The starting design is a nanobody modelled against a largely helical, acidic face of iron-regulated protein A (IrpA) from Synechococcus elongatus. All structures and binding effects here are computed, not measured.

Target sequence: LITNQTIQGFVDQVVVPSYVSVAAGATQLEQALQTYQQAPTAANLEAARQAWRVARDRWEQTECFAFGPADSEGFDGAMDTWPIDRQGLKTAAAQPVEQREDSRKGFHAIEELLFAATEPTLSDRQHLVILATDLTKQAQGLVTRWQQASDQPAYRSVLLSAGSTDSAYPTLNAAGTEIVQGLVDSLSEVASEKIGGPLETQEPDRFESFVSRNTLSDLRNNWTGAWNVYRGQRSDGVAAGSLQQRLQQQHPVIAQQLDQQFATARQALWAIPEPIETNLASPRGKVAVLTAQTAIAAVSDTLERQVLPLVQ

Starting nanobody: EVQLVESGGGLVQPGGSLRLSCAASGFTFSYYAMGWFRQAPGQEREFVALISRWGGSTDYSDSAKGRFTISRDNAKNTVYLQMNSLKPEDTGVYFCAAKRGYSYYPTPASYDYWGQGTQVTVSS

Co-folded model of the target and the binder:
């Protein structure tokens, strides 16, 4: 099922461009926050908030491949730890950001200072620039770890050398398992924890991006990231050698089922009224959220029960 | 068959140290985040520490922070909890737990597999 072309497409058409896109978004957020600090107008605040949402969108499309350096070198923790330490964040401005606990930096620390109040204070505006500079450094560092060798090989090279004695992936199927497992785990987490937790408890502040009301966008971007990995590219169409194409060739019934399930999940996610945080309580909102939960779980279940065995 | 087997528990005086180990088998260890939980008699299991699949991210309960260190060795399929400056309040059965995926949540319901536990007793 998995070929060298499959792995190369995954890395070069999805992963690396996605992390480059995140770094660009983080840079734009940093610039918007610098502008807001220097000229704290309502227009510049809104531009900074939109820059955060754009960077967040791009980051959330990387959820299903958060293995390797993102984990082992602490980038995911530094960029995306939630919940944050709100009290510690208020006093942390004197602490060098690179030495802070993950709960005092990253996307959600920026979210708190940028969205929780109607308008950030002078101190908040100064702190936001510090946090965004660090976010940019982390996002650029993750790109570097995938593309460039140092005291460790570029992670691109680790994956592209799957099947050699020098790779963490001793076979093509080992790399394939990592790719498919990432899809399963990301989509299962969306259904069971990101949607399921707030739905079960009826506590809107259990939604990860409650402060900015951005959770529905996060979920839609998690779907988009998984869809891009499945198709082997970020643009429309199906990439040659992609998981989708290989399944169409070798297991067409499974491929047809997955294609339909991805489409059903997208339709359900995009039918949820915005914002999910305030619409969860309404009968129509609950039905929409439950429908999306079920549809996403179905994708994950098919990947786990029918696709994962084919790469193991 | 999935197994998580804890060891290293025992009786120790306040201020002492213990190192717990948890040996895993029956699943691909590197796909799982690992956690330690503890349970005193008559209490719910409470979160102590967790570590991400590859060890790059850790989290601790307020009571463990600064005193306990979680680590893992994926080549040996083992997770560790180094416990220093032990207090009588740390007494309980310590459980190793495994959760597949990228999210790390400190609730017991999120974990897929559990060990049988090892007793830690801190008394003067």
């Amino acid at each position: 099922l998995i070929t060298n072309q499959t792995i190369q497409g995954f890395v070069d058409q999805v992963v690396v461009p996605s992390y480059v896109s995140v770094a660009a978004g983080a840079t734009q957020l940093e610039q918007a926050l610098q502008t807001y600090q220097q000229a704290p107008t309502a227009a510049n605040l809104e531009a900074a908030r939109q820059a955060w949402r754009v960077a967040r969108d791009r980051w959330e499309q990387t959820e299903c491949f958060a293995f390797g350096p993102a984990d082992s070198e602490g980038f995911d923790g530094a960029m995306d730890t939630w919940p944050i330490d709100r009290q510690g964040l208020k006093t942390a401005a004197a602490q060098p950001v690179e030495q802070r606990e993950d709960s005092r930096k990253g996307f959600h620390a920026i979210e708190e200072l940028l969205f929780a109040a109607t308008e950030p204070t002078l101190s908040d505006r100064q702190h936001l620039v510090i946090l965004a500079t660090d976010l940019t450094k982390q996002a650029q560092g993750l790109v570097t770890r995938w593309q460039q060798a140092s005291d460790q090989p570029a992670y691109r090279s680790v994956l592209l050398s799957a099947g050699s004695t020098d790779s963490a992936y001793p076979t093509l199927n080992a790399a394939g398992t990592e790719i498919v497992q990432g899809l399963v785990d990301s989509l299962s987490e969306v259904a069971s924890e990101k949607i399921g937790g707030p739905l079960e408890t009826q506590e809107p502040d259990r939604f990860e991006s409650f402060v900015s009301r951005n959770t529905l966008s996060d979920l839609r971007n998690n779907w988009t990231g998984a869809w891009n990995v499945y198709r082997g590219q970020r643009s429309d169409g199906v990439a040659a050698g992609s998981l989708q194409q290989r399944l169409q060739q070798q297991h067409p019934v499974i491929a047809q089922q997955l294609d339909q399930q991805f489409a059903t999940a997208r339709q359900a996610l995009w039918a949820i009224p915005e914002p999910i945080e305030t619409n969860l309580a309404s009968p129509r909102g609950k039905v929409a959220v439950l429908t999306a939960q079920t549809a996403i779980a179905a994708v994950s279940d098919t990947l786990e029960r029918q696709v994962l065995p084919l790469v193991q | 068959e999935v197994q998580l087997v804890e060891s290293g528990g025992g009786l120790v005086q306040p201020g002492g140290s213990l190192r717990l180990s948890c040996a895993a088998s029956g699943f691909t260890f590197s796909y799982y985040a690992m956690g330690w939980f503890r349970q005193a008699p008559g209490q719910e299991r409470e979160f102590v520490a967790l570590i991400s699949r590859w060890g790059g991210s850790t989290d601790y309960s307020d009571s463990a922070k600064g005193r306990f260190t979680i680590s893992r060795d994926n080549a040996k399929n083992t997770v560790y909890l180094q416990m220093n400056s032990l207090k009588p309040e740390d007494t309980g059965v310590y459980f190793c737990a495994a959760k597949r995926g990228y999210s790390y949540y400190p609730t017991p319901a999120s974990y897929d597999y559990w060990g049988q536990g090892t007793q830690v007793t801190v008394s003067s």

The binder's CDR2 hydrogen-bonds to target D71 and forms a salt bridge with E178. In CDR3, K99 and R100 pair with target carboxylates, while Y102 rests against target C64, A66, F67, G182 and D185. Each round edits the baseline, the best binder so far.

Round 1 tries S52→N, G56→T and S103→N. Binder S52 and the G56 backbone hydrogen-bond to target D71, and S103 to target E189. The prediction flags a possible affinity loss, so the baseline stays. No reliable pose emerges to explain it, though larger side chains may crowd the loop around target D71.

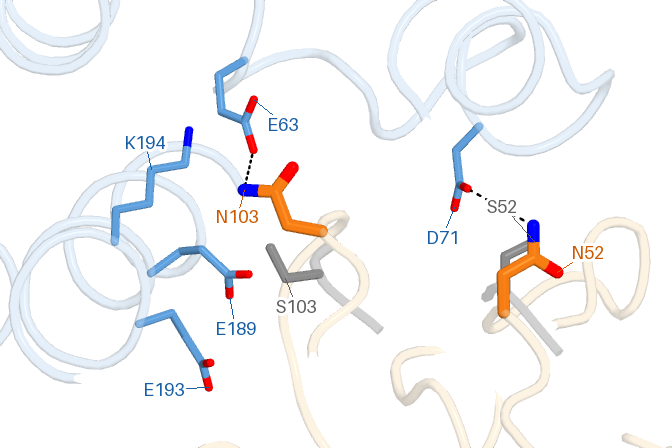
S103→N and S52→N with target D71 and E189, showing old side chains in gray, new ones in orange and target residues in blue. In every panel, a dashed line is a polar contact in that particular model; the text counts only contacts that most of the models share.

Round 2 combines W54→S, S103→K and P108→S. Binder W54 lies against target G68, D71 and S72, S103 bonds to target E189, and P108 has no lasting contact. Predicted engagement remains about steady, and the baseline stands. S54 hydrogen-bonds to target D71 and S72, while K103 pairs with target D80 and E208 but approaches the target's positive R56. Polar gains may offset lost packing.

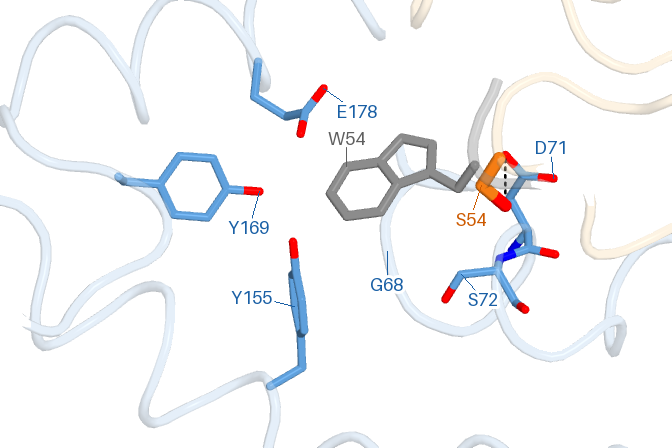
W54→S beside target G68, D71 and S72.

Round 3 repeats W54→S and S103→K with Y104→W, replacing a tyrosine that grazes target D71. Under these edits, modelled binding is essentially unaffected, and none is kept. K103 again reaches target D80, but W104 finds no steady partner, so its bulk seems to go unused.

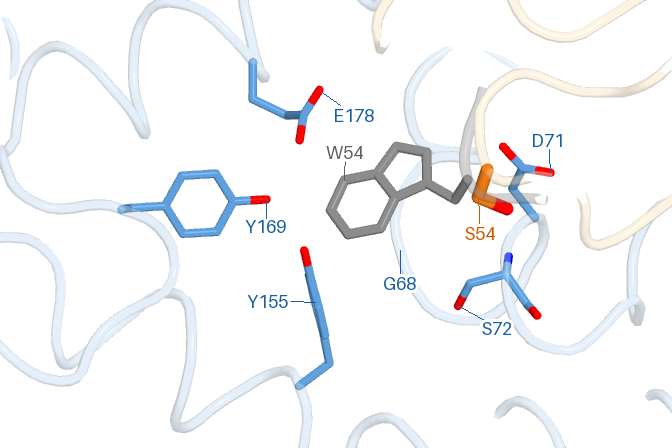
W54→S near target D71, S72 and E178.

Round 4 makes W54→Y, S57→H and S103→K. Binder S57 only brushes target D71, G77 and D102. The thing to know about this set is that it strengthens the predicted interaction, becoming the baseline. Y54 retains packing against target D71 and S72, H57 hydrogen-bonds to target T81 and D102, and K103 forms salt bridges with target D80 and E208. Adding charge pairs while keeping an aromatic ring may help, but no edit is isolated.

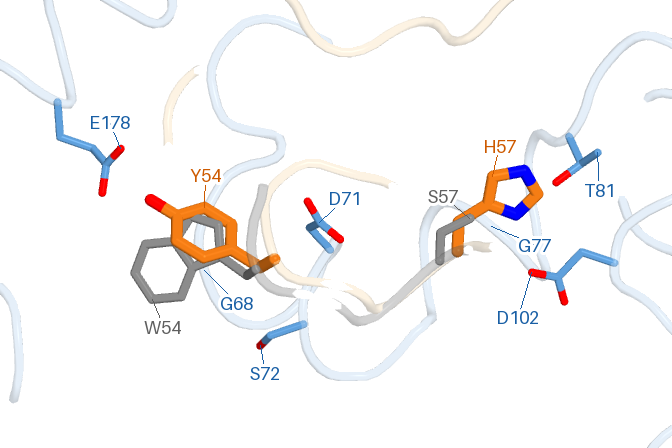
W54→Y and S57→H with target D71, S72, T81 and D102.

Round 5 tests H57→K and T107→E. Binder H57 bonds to target T81 and D102, while T107 skims target R206. The prediction flags a possible large affinity loss, and both are dropped. The pose is too uncertain for contacts to explain why.

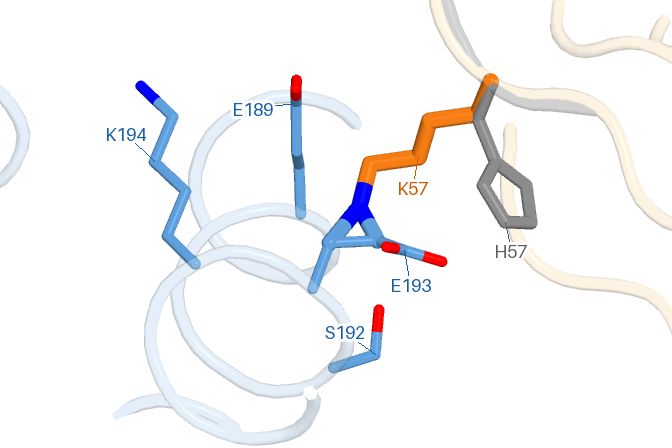
H57→K, with the old binder laid onto the new pose, near target E189, E193 and K194.

Round 6 pairs L50→R, at a position without steady contact, with H57→S, replacing the partner of target T81 and D102. Predicted engagement intensifies slightly, and both carry forward. R50 makes no lasting contact and S57 only faint ones, leaving the gain unexplained. The histidine's hydrogen bonds appear dispensable.

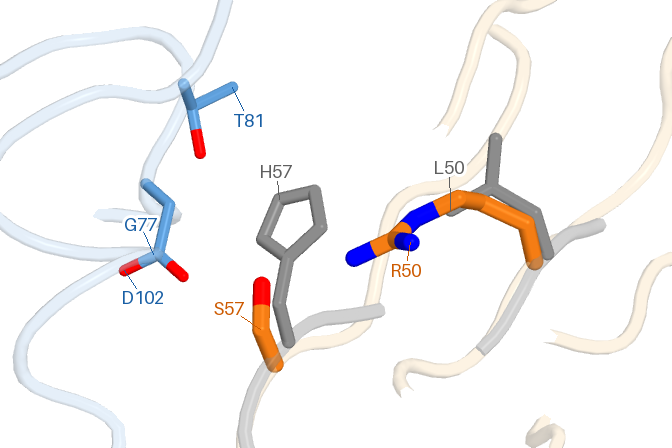
H57→S and L50→R with target G77, T81 and D102.

Round 7 tries R53→K and Y54→N. Binder R53 pairs with target E178 and bonds through its backbone to target D71, while Y54 leans on target D71 and S72. Under these edits, computed binding is worse, so neither stays. N54 keeps similar contacts, but K53 switches to target D185, and the backbones at 53 and 56 release target D71. Lysine may be a poor substitute for arginine's longer, forked side chain.

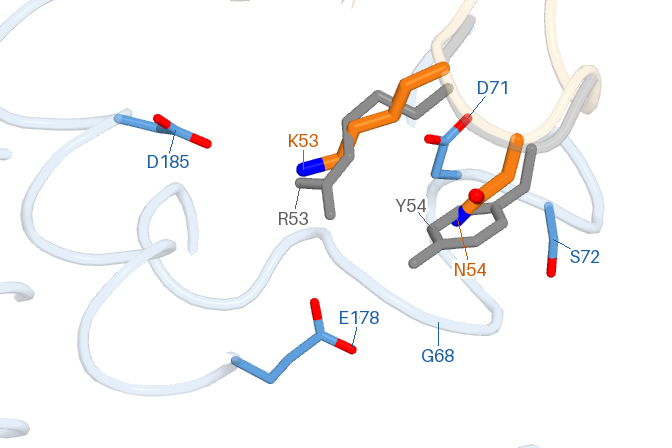
Y54→N and R53→K with target D71, E178 and D185.

Round 8 makes R50→L, Y54→S and T107→Y. Of the old residues, only Y54 holds the target steadily, at D71 and S72. This combination greatly strengthens the predicted interaction and becomes the baseline. S54 hydrogen-bonds to those same residues, and Y107 settles against target W82, P83 and R206. Since L50 is a reversion and S54 appears in earlier neutral variants, the new aromatic packing is a plausible, unproven explanation.

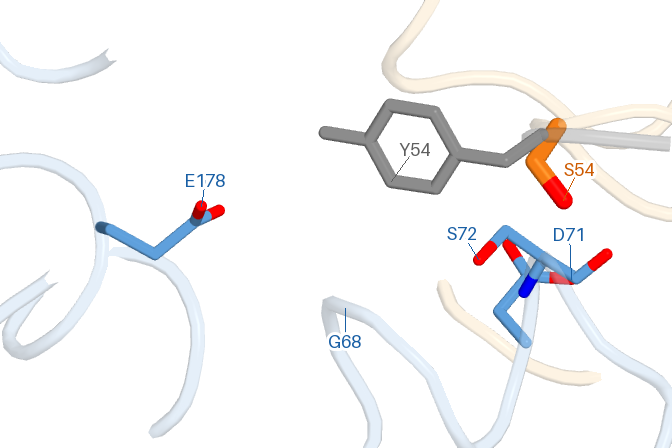
Y54→S beside target G68, D71 and S72.

Round 9 combines S30→D, S54→R and S57→Q. Binder S30 has no steady partner, S54 bonds to target D71 and S72, and S57 to target D102. The model flags a possible affinity loss, leaving the baseline in place. Yet R54 reaches target F67, Y155 and E178, and Q57 bonds to target T81. These contacts do not explain the loss, although immobilizing long, flexible side chains may be costly.

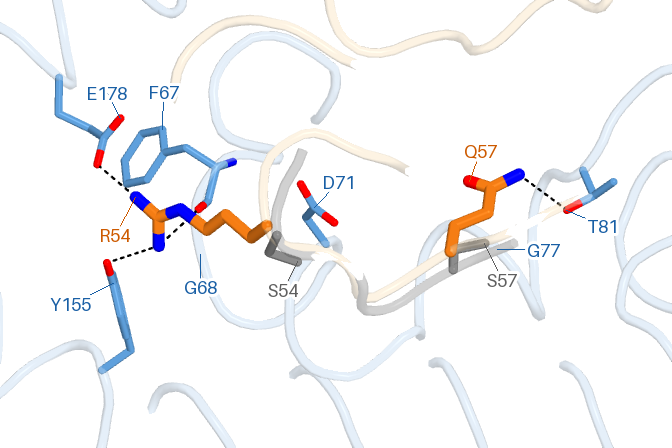
S54→R and S57→Q with target F67, T81, Y155 and E178.

Round 10 tests Y31→L, K99→R and G101→R. Binder Y31 touches target Q181, K99 engages target E189 and E193, and G101 grazes target D185. Predicted engagement fades sharply, and the set is discarded. R101 pairs with target E63 and E189, but position 99 loses its salt bridge and binder Y102 leaves target C64 and A66. Replacing glycine may distort CDR3, though the edits cannot be separated.

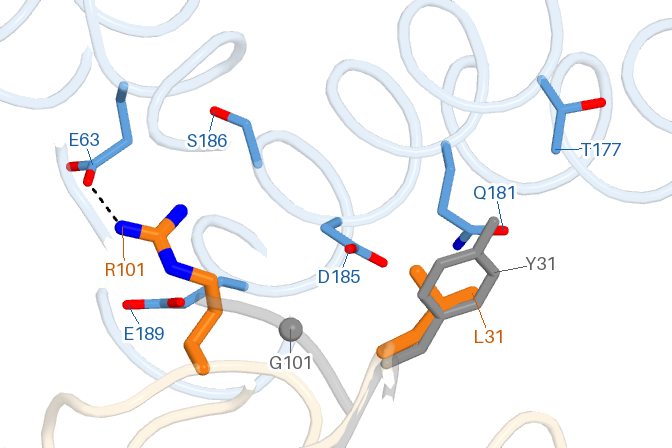
G101→R and Y31→L with target E63, Q181 and E189.

Round 11 brings S30→D, Y32→H, S54→Y, T58→K and A109→S. Binder S54 bonds to target D71 and S72, while the others make at most glancing contact. Under these edits, predicted binding is slightly better, and all are kept. Only Y54 touches the target steadily, and the backbones of binder R53 and G56 regain target D71. The ring may help seat CDR2.

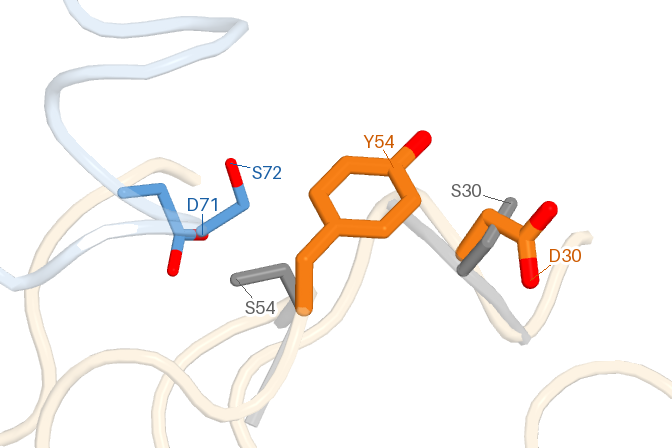
S54→Y and S30→D with target D71 and S72.

Round 12 makes K99→S alone, replacing a lysine that pairs with target E189 and lies along target E193. The thing to know is that it greatly weakens the modelled interaction, so K99 stays. Serine holds neither partner, binder R100 loses its bridge to target D185, and Y102 loses target C64 and F67. Lysine's reach and charge probably anchor the surrounding loop.

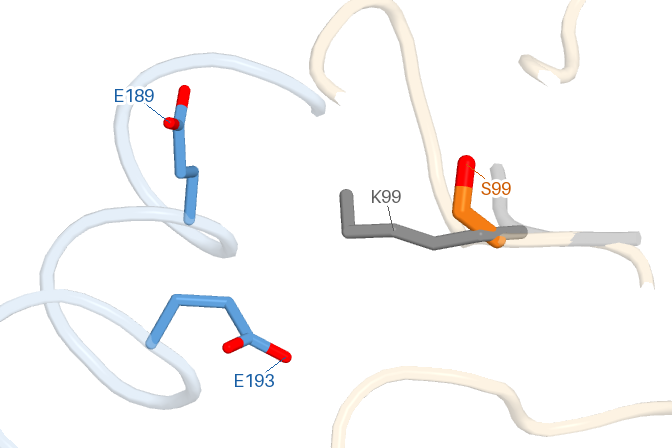
K99→S near target E189 and E193.

Round 13 tries K103→N, where the lysine pairs with target D80 and touches E189. The prediction flags possibly no change in affinity, and K103 remains. N103 hydrogen-bonds to target E63 and E189, which may compensate for the missing salt bridge.

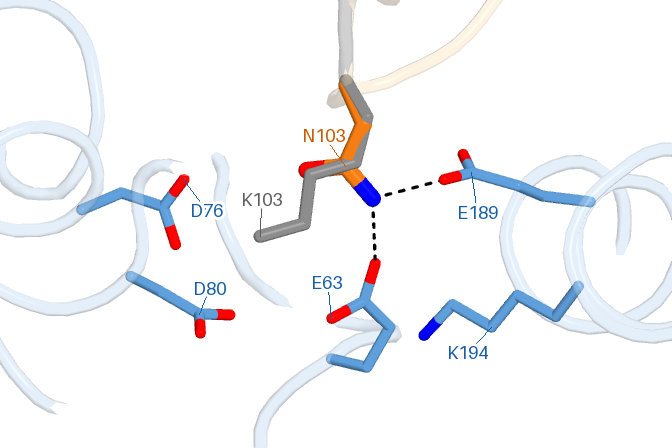
K103→N with target E63, D80 and E189.

Round 14 tests Y107→W, whose tyrosine now rests only on target R206. Predicted engagement intensifies slightly, and the edit joins the baseline. W107 covers target W82, P83 and R206, suggesting that its broader ring spans this patch more fully.

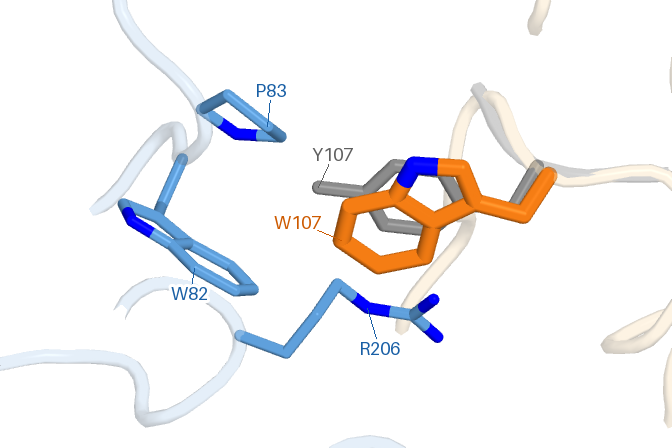
Y107→W with target W82, P83 and R206.

Round 15 combines Y31→N, R53→T and Y104→V. Binder Y31 touches target Q181, R53 holds target D71 and E178, and Y104 brushes target T81 and W82. Under these edits, computed binding is worse, and the baseline stands. The smaller replacements make only faint contact, and binder G56 releases target D71. Lost packing and the missing bridge to target E178 may both contribute.

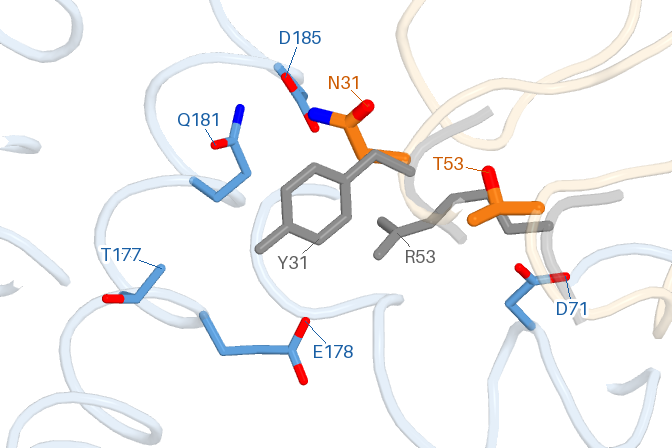
R53→T and Y31→N with target D71, E178 and Q181.

The best design comes from round 14 and is predicted to bind far better than the start. It carries S30→D, Y32→H, W54→Y, T58→K, S103→K, T107→W and A109→S, and its interface is modelled with confidence.

Final nanobody: EVQLVESGGGLVQPGGSLRLSCAASGFTFDYHAMGWFRQAPGQEREFVALISRYGGSKDYSDSAKGRFTISRDNAKNTVYLQMNSLKPEDTGVYFCAAKRGYKYYPWPSSYDYWGQGTQVTVSS

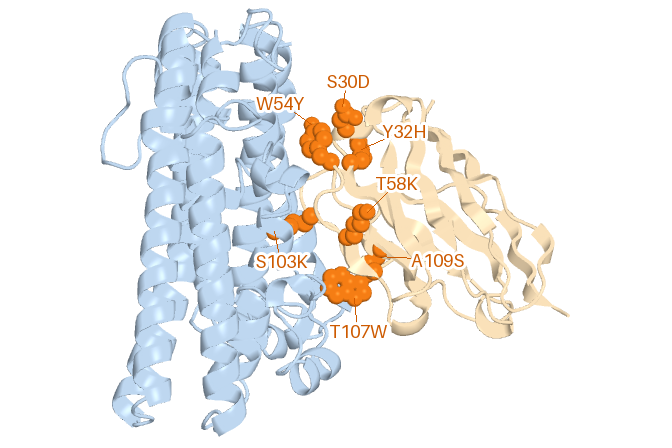
The final complex, with the target pale blue, the binder pale orange and side chains that differ from the start as orange spheres.

The predictions favor precisely placed positive charges on the binder: K99 against target E189 and E193, R53 against target E178, and R100 against target D185 and E304. Only K99 is tested alone. They also favor a large aromatic at binder position 107, over target W82, P83 and R206. Binder Y102, never edited, supplies further packing around target F67.

In CDR2, the favored designs keep small S52 and G56 beside target D71. Binder position 54 accepts tyrosine or serine, serine suffices at 57, and CDR3 position 103 takes lysine or asparagine. The predictions discourage shortening K99 and, on evidence from combined edits, replacing R53 or adding long basic side chains at 54, 57 or 101. Even on this acidic surface, extra positive charge appears useful only where the loops can accommodate it.